# Mutations at the interface of a minibinder with signal peptidase I

The starting design is an 89-residue minibinder that lays its first strand alongside a strand of signal peptidase I from Eubacteriales. All structures and binding outcomes here are predictions from a modelled interface, not measurements.

Target sequence: MEPSYHNMQLVVLNKIDRLYQLGDVIAFQCKELNSVLVKRIVAGEGDTAYIRNGTLYVNGVESLFYPPEAFLYSGLLEEPIQLGKGEYLVIGDNLSESRDSRYPEVGVVKTGTIIGKICR

Starting design: QNYDYALIFRLPSEKDDGSDVIIVPFRAPPKDLKKFVKELRKSLKKEVKGLTKKEAAEKIYDIVVKLGKENNVEIDEDAFLKEVKKVLQ

Binder Asp4, Ala6, Ile8 and Arg10 form backbone hydrogen bonds with target Lys15, Leu13, Val11 and Gln9, respectively. Binder Leu7, Phe9 and the first helix cover target Met8, Leu10 and Val12. Each design is made from, and compared with, the best so far, called the baseline.

## R10F/I23V/V37A/L44E

R10F/I23V/V37A/L44E is computed to be strongly unfavorable. Binder Phe10 gains packing against target Val11 and Val38, but the helix residues Ala37 and Glu44 only graze the target, and the pose shifts. Shrinking one nonpolar side chain and charging another probably loosens the cover over target Leu10 and Val12.

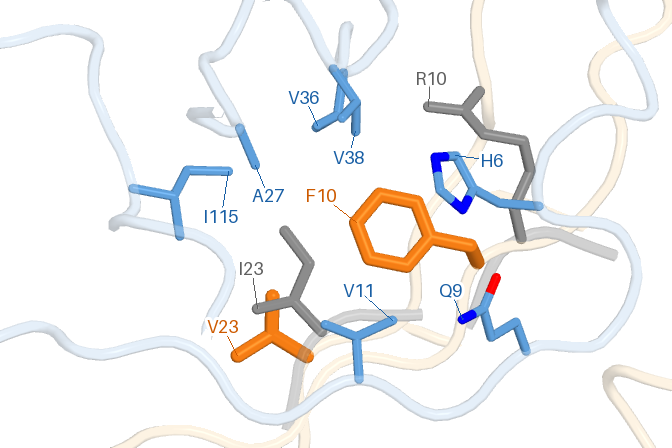
R10F and I23V near target Val11, Val38 and Ile115, with old side chains gray, new ones orange and target residues blue. These views use one predicted model apiece and draw its polar contacts as dashes; a bond that most other predictions lack is treated as absent in the text.

## F9D/L11I/D17N/K49L

With F9D/L11I/D17N/K49L, the modelled interface deteriorates sharply, and no reliable pose emerges. Binder Phe9 ordinarily rests on target Met8 and Leu10, a nonpolar surface likely to suit aspartate poorly.

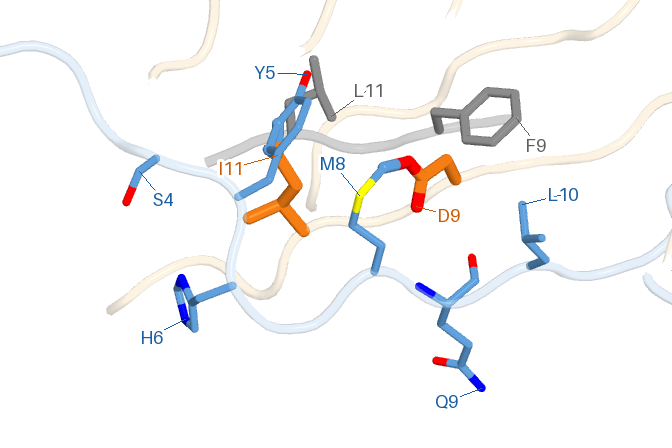
F9D and L11I beside target Met8 and Leu10.

## A6L/L33W

A6L/L33W is predicted to be damaging. Binder Leu6 reaches target Lys15 and binder Trp33 meets target Val12 and Cys119, while binder Arg10 loses its hydrogen bond to the target Val36 backbone. Added contact alone is evidently insufficient.

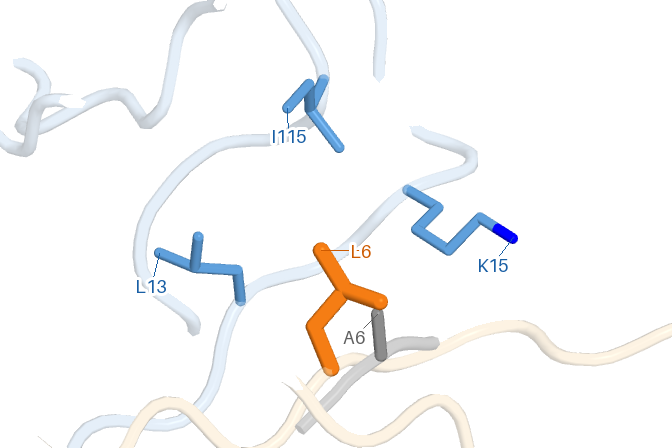
A6L beside target Leu13 and Lys15.

## D4T/A6T/R10I/I22L

D4T/A6T/R10I/I22L is much less likely to bind, by the model. Three strand-pairing residues change together, but the binder's placement is too uncertain to reveal a cause.

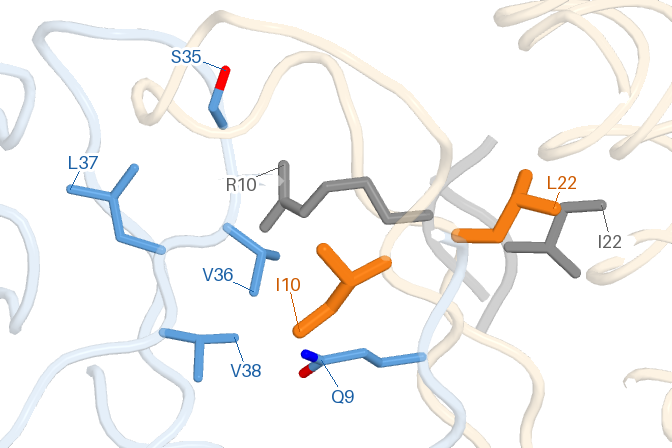
R10I and I22L with target Gln9, Val36 and Val38.

## F9E/P12A

F9E/P12A is computed to be highly unfavorable, leaving no dependable pose. Glutamate puts charge where the binder's ring covers target Met8 and Leu10, a plausible penalty, although replacing the loop proline against target Asn7 may also matter.

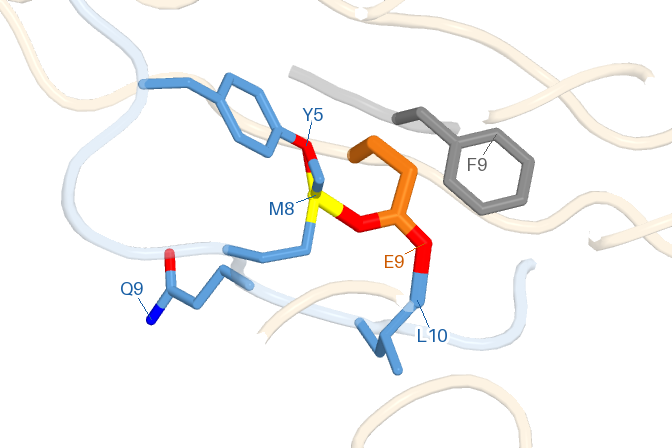
F9E beside target Met8 and Leu10.

## Y5Q/I8P/L51A/K53L

Y5Q/I8P/L51A/K53L is predicted to be severely damaging, and the binder cannot be placed reliably. Binder Ile8 pairs with target Val11; proline lacks an amide hydrogen and probably disrupts that pairing.

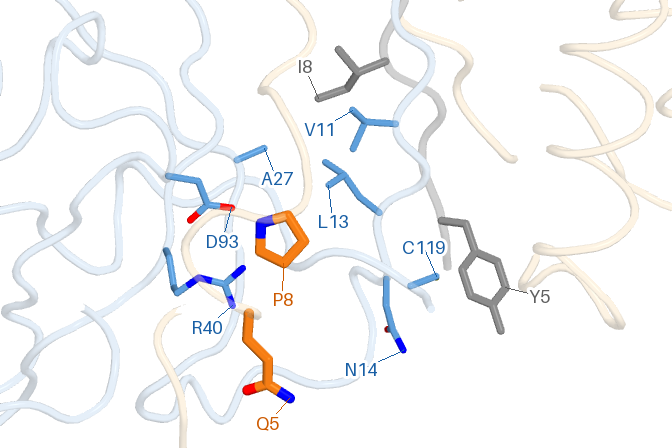
I8P and Y5Q, laid onto the baseline pose, near target Val11, Leu13 and Asn14.

## D4Q/D16N/L40A/G50P

The modelled interface deteriorates greatly with D4Q/D16N/L40A/G50P, leaving the pose unresolved. Alanine may be too short to replace binder Leu40 against target Leu10, and the residue pairing with target Lys15 changes too.

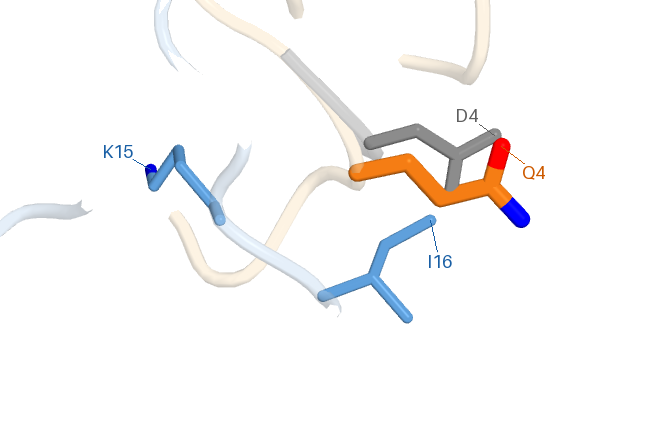
D4Q beside target Lys15 and Ile16.

## R10E/L11F

R10E/L11F is predicted to be tolerated, performing about as well as the baseline, and is not retained. Binder Glu10 keeps the backbone pairing with target Gln9, and binder Phe11 still covers target Met8. The hydrogen bond to target Val36 disappears, perhaps offset by a new salt bridge from binder Asp17 to target Arg99.

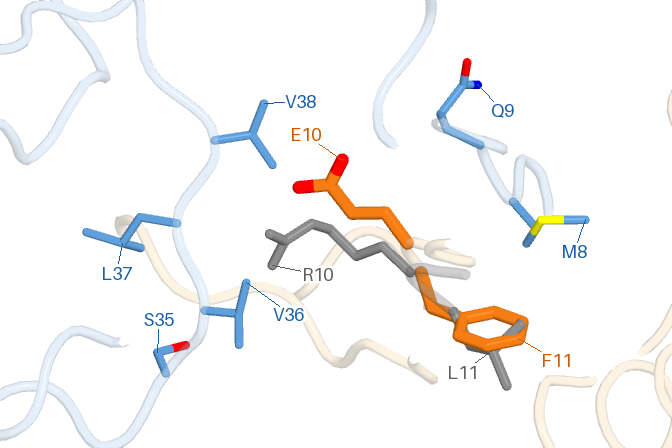
R10E and L11F near target Met8, Gln9 and Val36.

## F9L/L33M/L40F/R41Q

By the model, F9L/L33M/L40F/R41Q is far less likely to bind, and its pose is uncertain. Binder Phe9, Leu40 and Arg41 all contact target Leu10 in the baseline, so reshaping them together may spoil a shared fit.

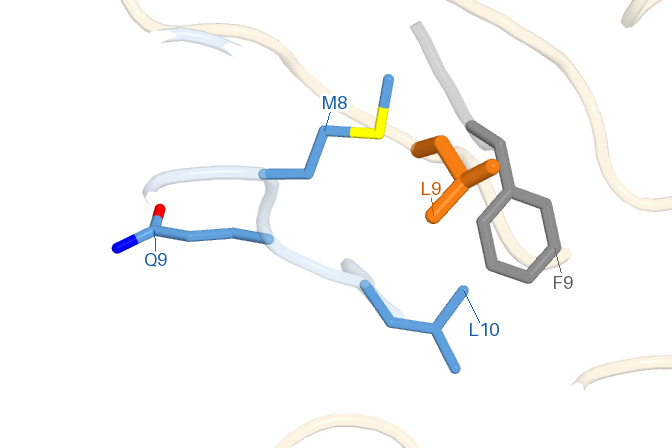
F9L beside target Met8 and Leu10.

## V21L/V37M/V48Y/K49Y

V21L/V37M/V48Y/K49Y is computed to be unfavorable. In the binder's helix, Met37 and Tyr48 gain contact with target Leu10 and Met8, respectively. However, the pose moves, and binder Leu7 leaves target Val12 while binder Leu44 leaves target Met8, suggesting that added bulk displaces existing packing.

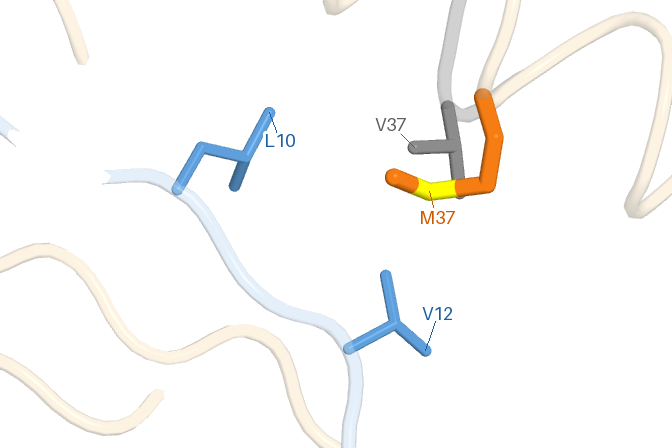
V37M beside target Leu10 and Val12.

## Y3F/A6M/I23V/V48A

Y3F/A6M/I23V/V48A is predicted to be very damaging, with no trustworthy placement. As with A6L, a larger residue replaces the alanine against target Leu13. Crowding is possible, but neither design isolates it.

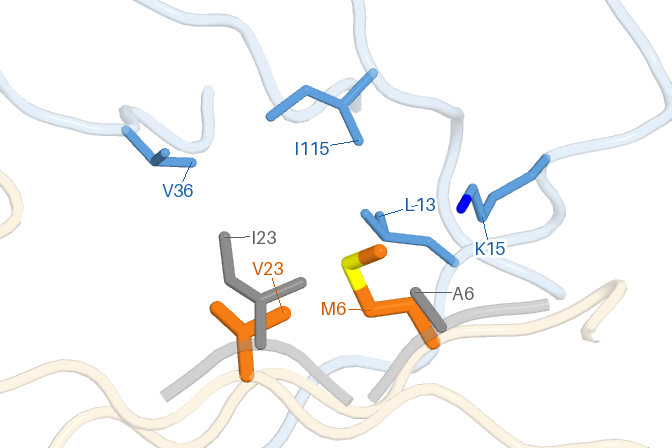
A6M and I23V near target Leu13, Val36 and Ile115.

## I8L/L44M

With I8L/L44M, the modelled interface improves, and both mutations enter the baseline. Binder Leu8 preserves the pairing with target Val11 and the packing against target Leu13. In the helix, binder Met44 retains target Met8 but gives up target Tyr5 and Leu10. Both changes conserve nonpolar character, yet the contacts do not explain the gain.

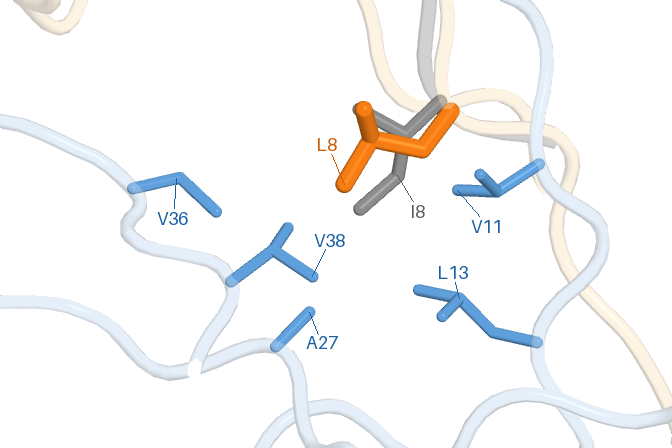
I8L among target Val11, Leu13 and Val36.

## R10I/G18L/V21T/L40I

R10I/G18L/V21T/L40I is predicted to be advantageous, and all four mutations are carried forward. Binder Ile10 keeps the backbone bond to target Gln9, and binder Ile40 stays on target Leu10. On the second strand, binder Thr21 settles against target Val36, which valine only brushes, while binder Met44 gains target Leu10. Closer packing may explain the result, though no single mutation can be credited. The earlier design containing R10I therefore probably suffers from its other mutations or its background.

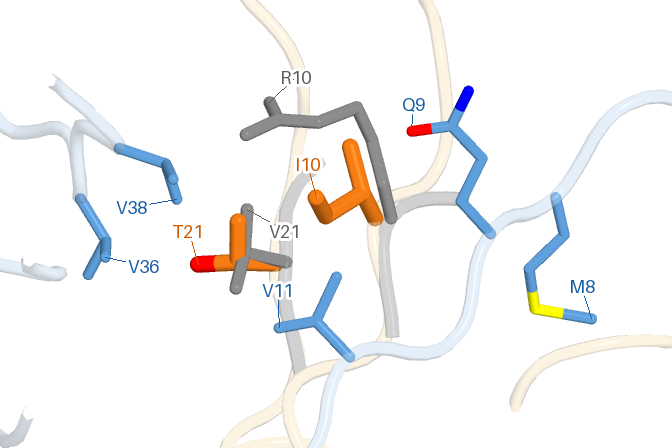
R10I and V21T near target Gln9, Val11 and Val36.

## D4P/Y5F

Against the new baseline, D4P/Y5F is computed to be strongly unfavorable. Binder Asp4 now forms backbone bonds with both target Lys15 and Ile16, whereas proline keeps only the first, probably because it cannot donate a hydrogen bond. Binder Phe5 trades target Cys119 for Asn14, and binder Ala6 loses its packing against target Leu13.

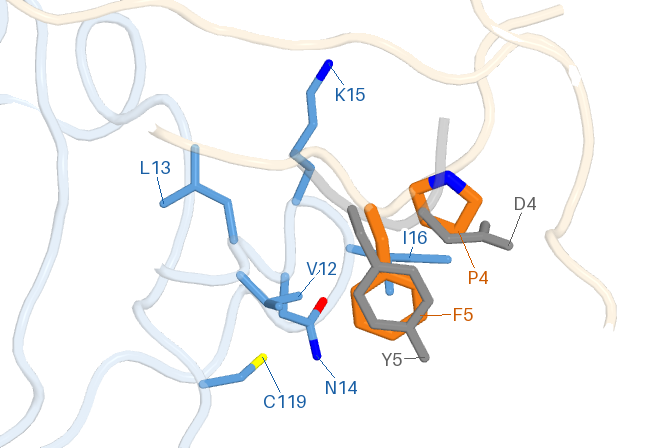
D4P and Y5F near target Asn14, Lys15, Ile16 and Cys119.

## L7P/D17Q/T21M/R41Y

L7P/D17Q/T21M/R41Y makes binding much less likely, by the model, and yields no clear pose. Proline probably distorts the pairing strand where binder Leu7 covers target Leu10, and neutral glutamine cannot reproduce the baseline's salt bridge between binder Asp17 and target Arg99.

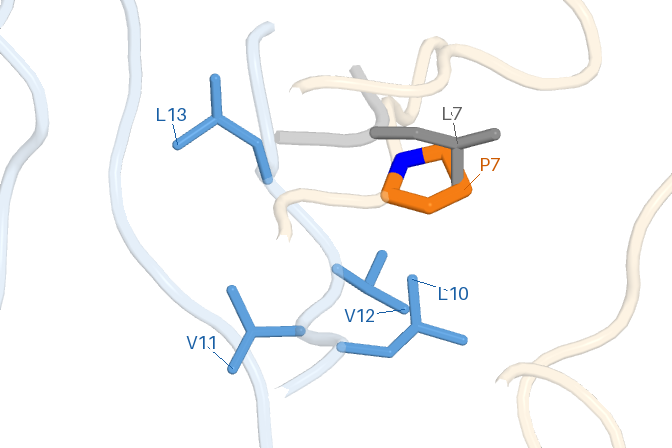
L7P beside target Leu10, Val11 and Val12.

## D4E/L8Y/T52D/A56Y

D4E/L8Y/T52D/A56Y is predicted to be severely damaging, and its placement is unreliable. Tyrosine may be too large for the site of binder Leu8, among target Val11, Leu13 and Val36, or for that of binder Ala56, on the second helix against target Tyr5.

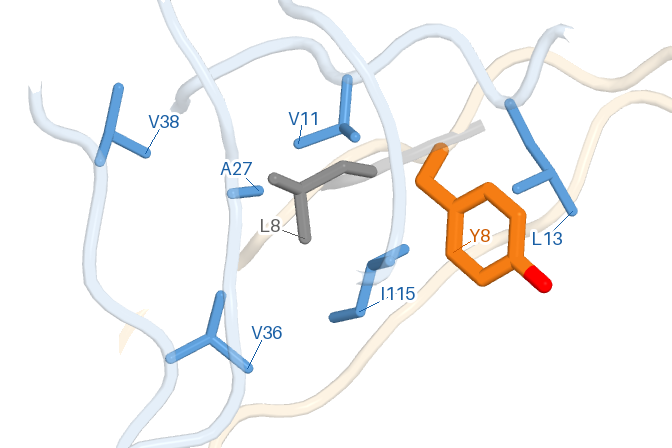
L8Y among target Val11, Leu13 and Val36.

## D4P/E14P/D17P/T52S

The modelled interface deteriorates markedly with D4P/E14P/D17P/T52S. Binder Pro4 again lacks the backbone bond to target Ile16, and binder Pro17 forfeits the salt bridge to target Arg99. The binder's loop residues Pro14 and Ser52 make only glancing contacts.

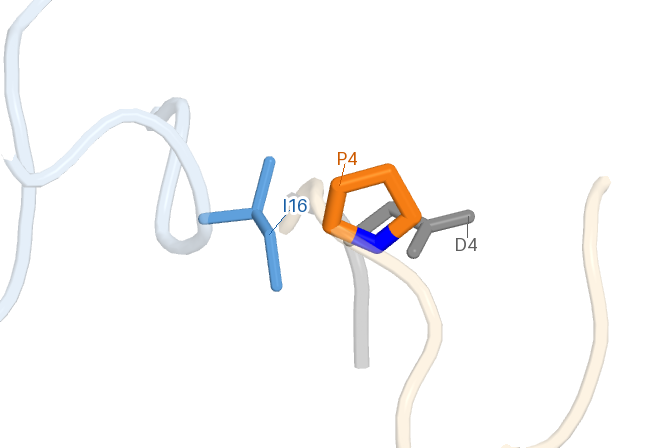
D4P beside target Ile16.

## L8N/I60M

L8N/I60M is computed to be highly unfavorable. Binder Asn8 maintains strand pairing but loses target Val36, leaving a polar amide against nonpolar target Val11 and Leu13. On the second helix, binder Met60 scarcely reaches target Met8, which isoleucine covers. Either change could weaken hydrophobic burial.

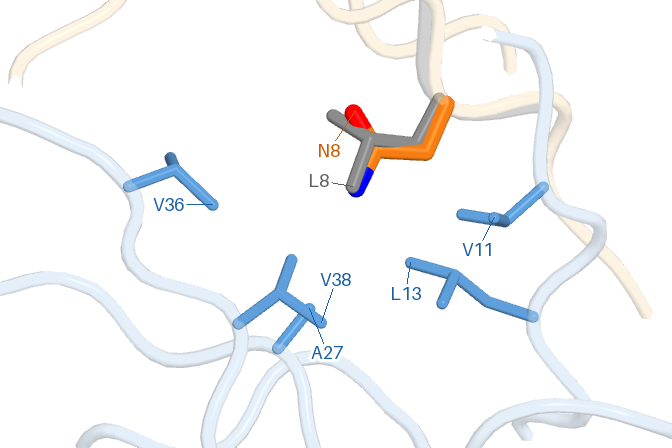
L8N among target Val11, Leu13 and Val36.

## D4P/D17P

D4P/D17P is far less likely to bind, by the model. The backbone bond to target Ile16 and the salt bridge to target Arg99 both vanish, and contact between binder Pro17 and target Glu97 apparently does not compensate. This pair thus suffices for a large predicted loss without E14P or T52S.

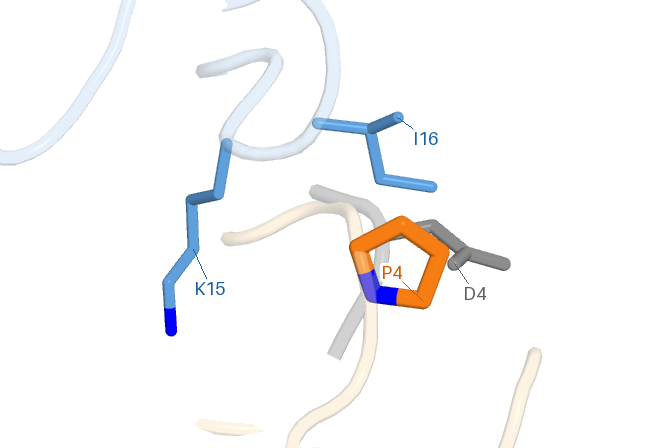
D4P beside target Lys15 and Ile16.

## I8L/R10I/G18L/V21T/L40I/L44M

The best design overall carries I8L/R10I/G18L/V21T/L40I/L44M. Its interface is modelled with confidence and is computed to be far more favorable than that of the starting design.

Final design: QNYDYALLFILPSEKDDLSDTIIVPFRAPPKDLKKFVKEIRKSMKKEVKGLTKKEAAEKIYDIVVKLGKENNVEIDEDAFLKEVKKVLQ

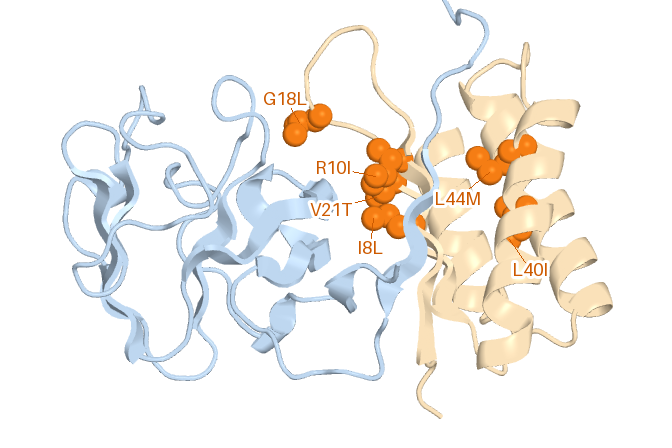
The final complex, with the target pale blue, the binder pale orange and side chains that differ from the start as orange spheres.

The predictions favor an unbroken binder strand paired through positions 4, 6, 8 and 10 with the target segment from Gln9 to Ile16. Along it, they favor keeping Asp4 and a small Ala6, with aliphatic Leu8 facing target Val11, Leu13 and Val36. Binder Leu7 and Phe9 supply nonpolar cover for target Leu10. Position 10 appears more permissive, since its backbone bond survives very different side chains.

Around the strand, the favored binder uses moderately sized hydrophobic residues, Val37, Ile40, Met44 and Ile60, over target Met8, Leu10 and Val12. It also sets Thr21 against target Val36 and acidic Asp17 opposite target Arg99. The predictions disfavor proline in the pairing strand, polar or charged replacements at positions 8, 9 and 44, and marked shrinking or enlargement of the helix contacts. Because every design combines mutations, these preferences at individual positions remain inferences.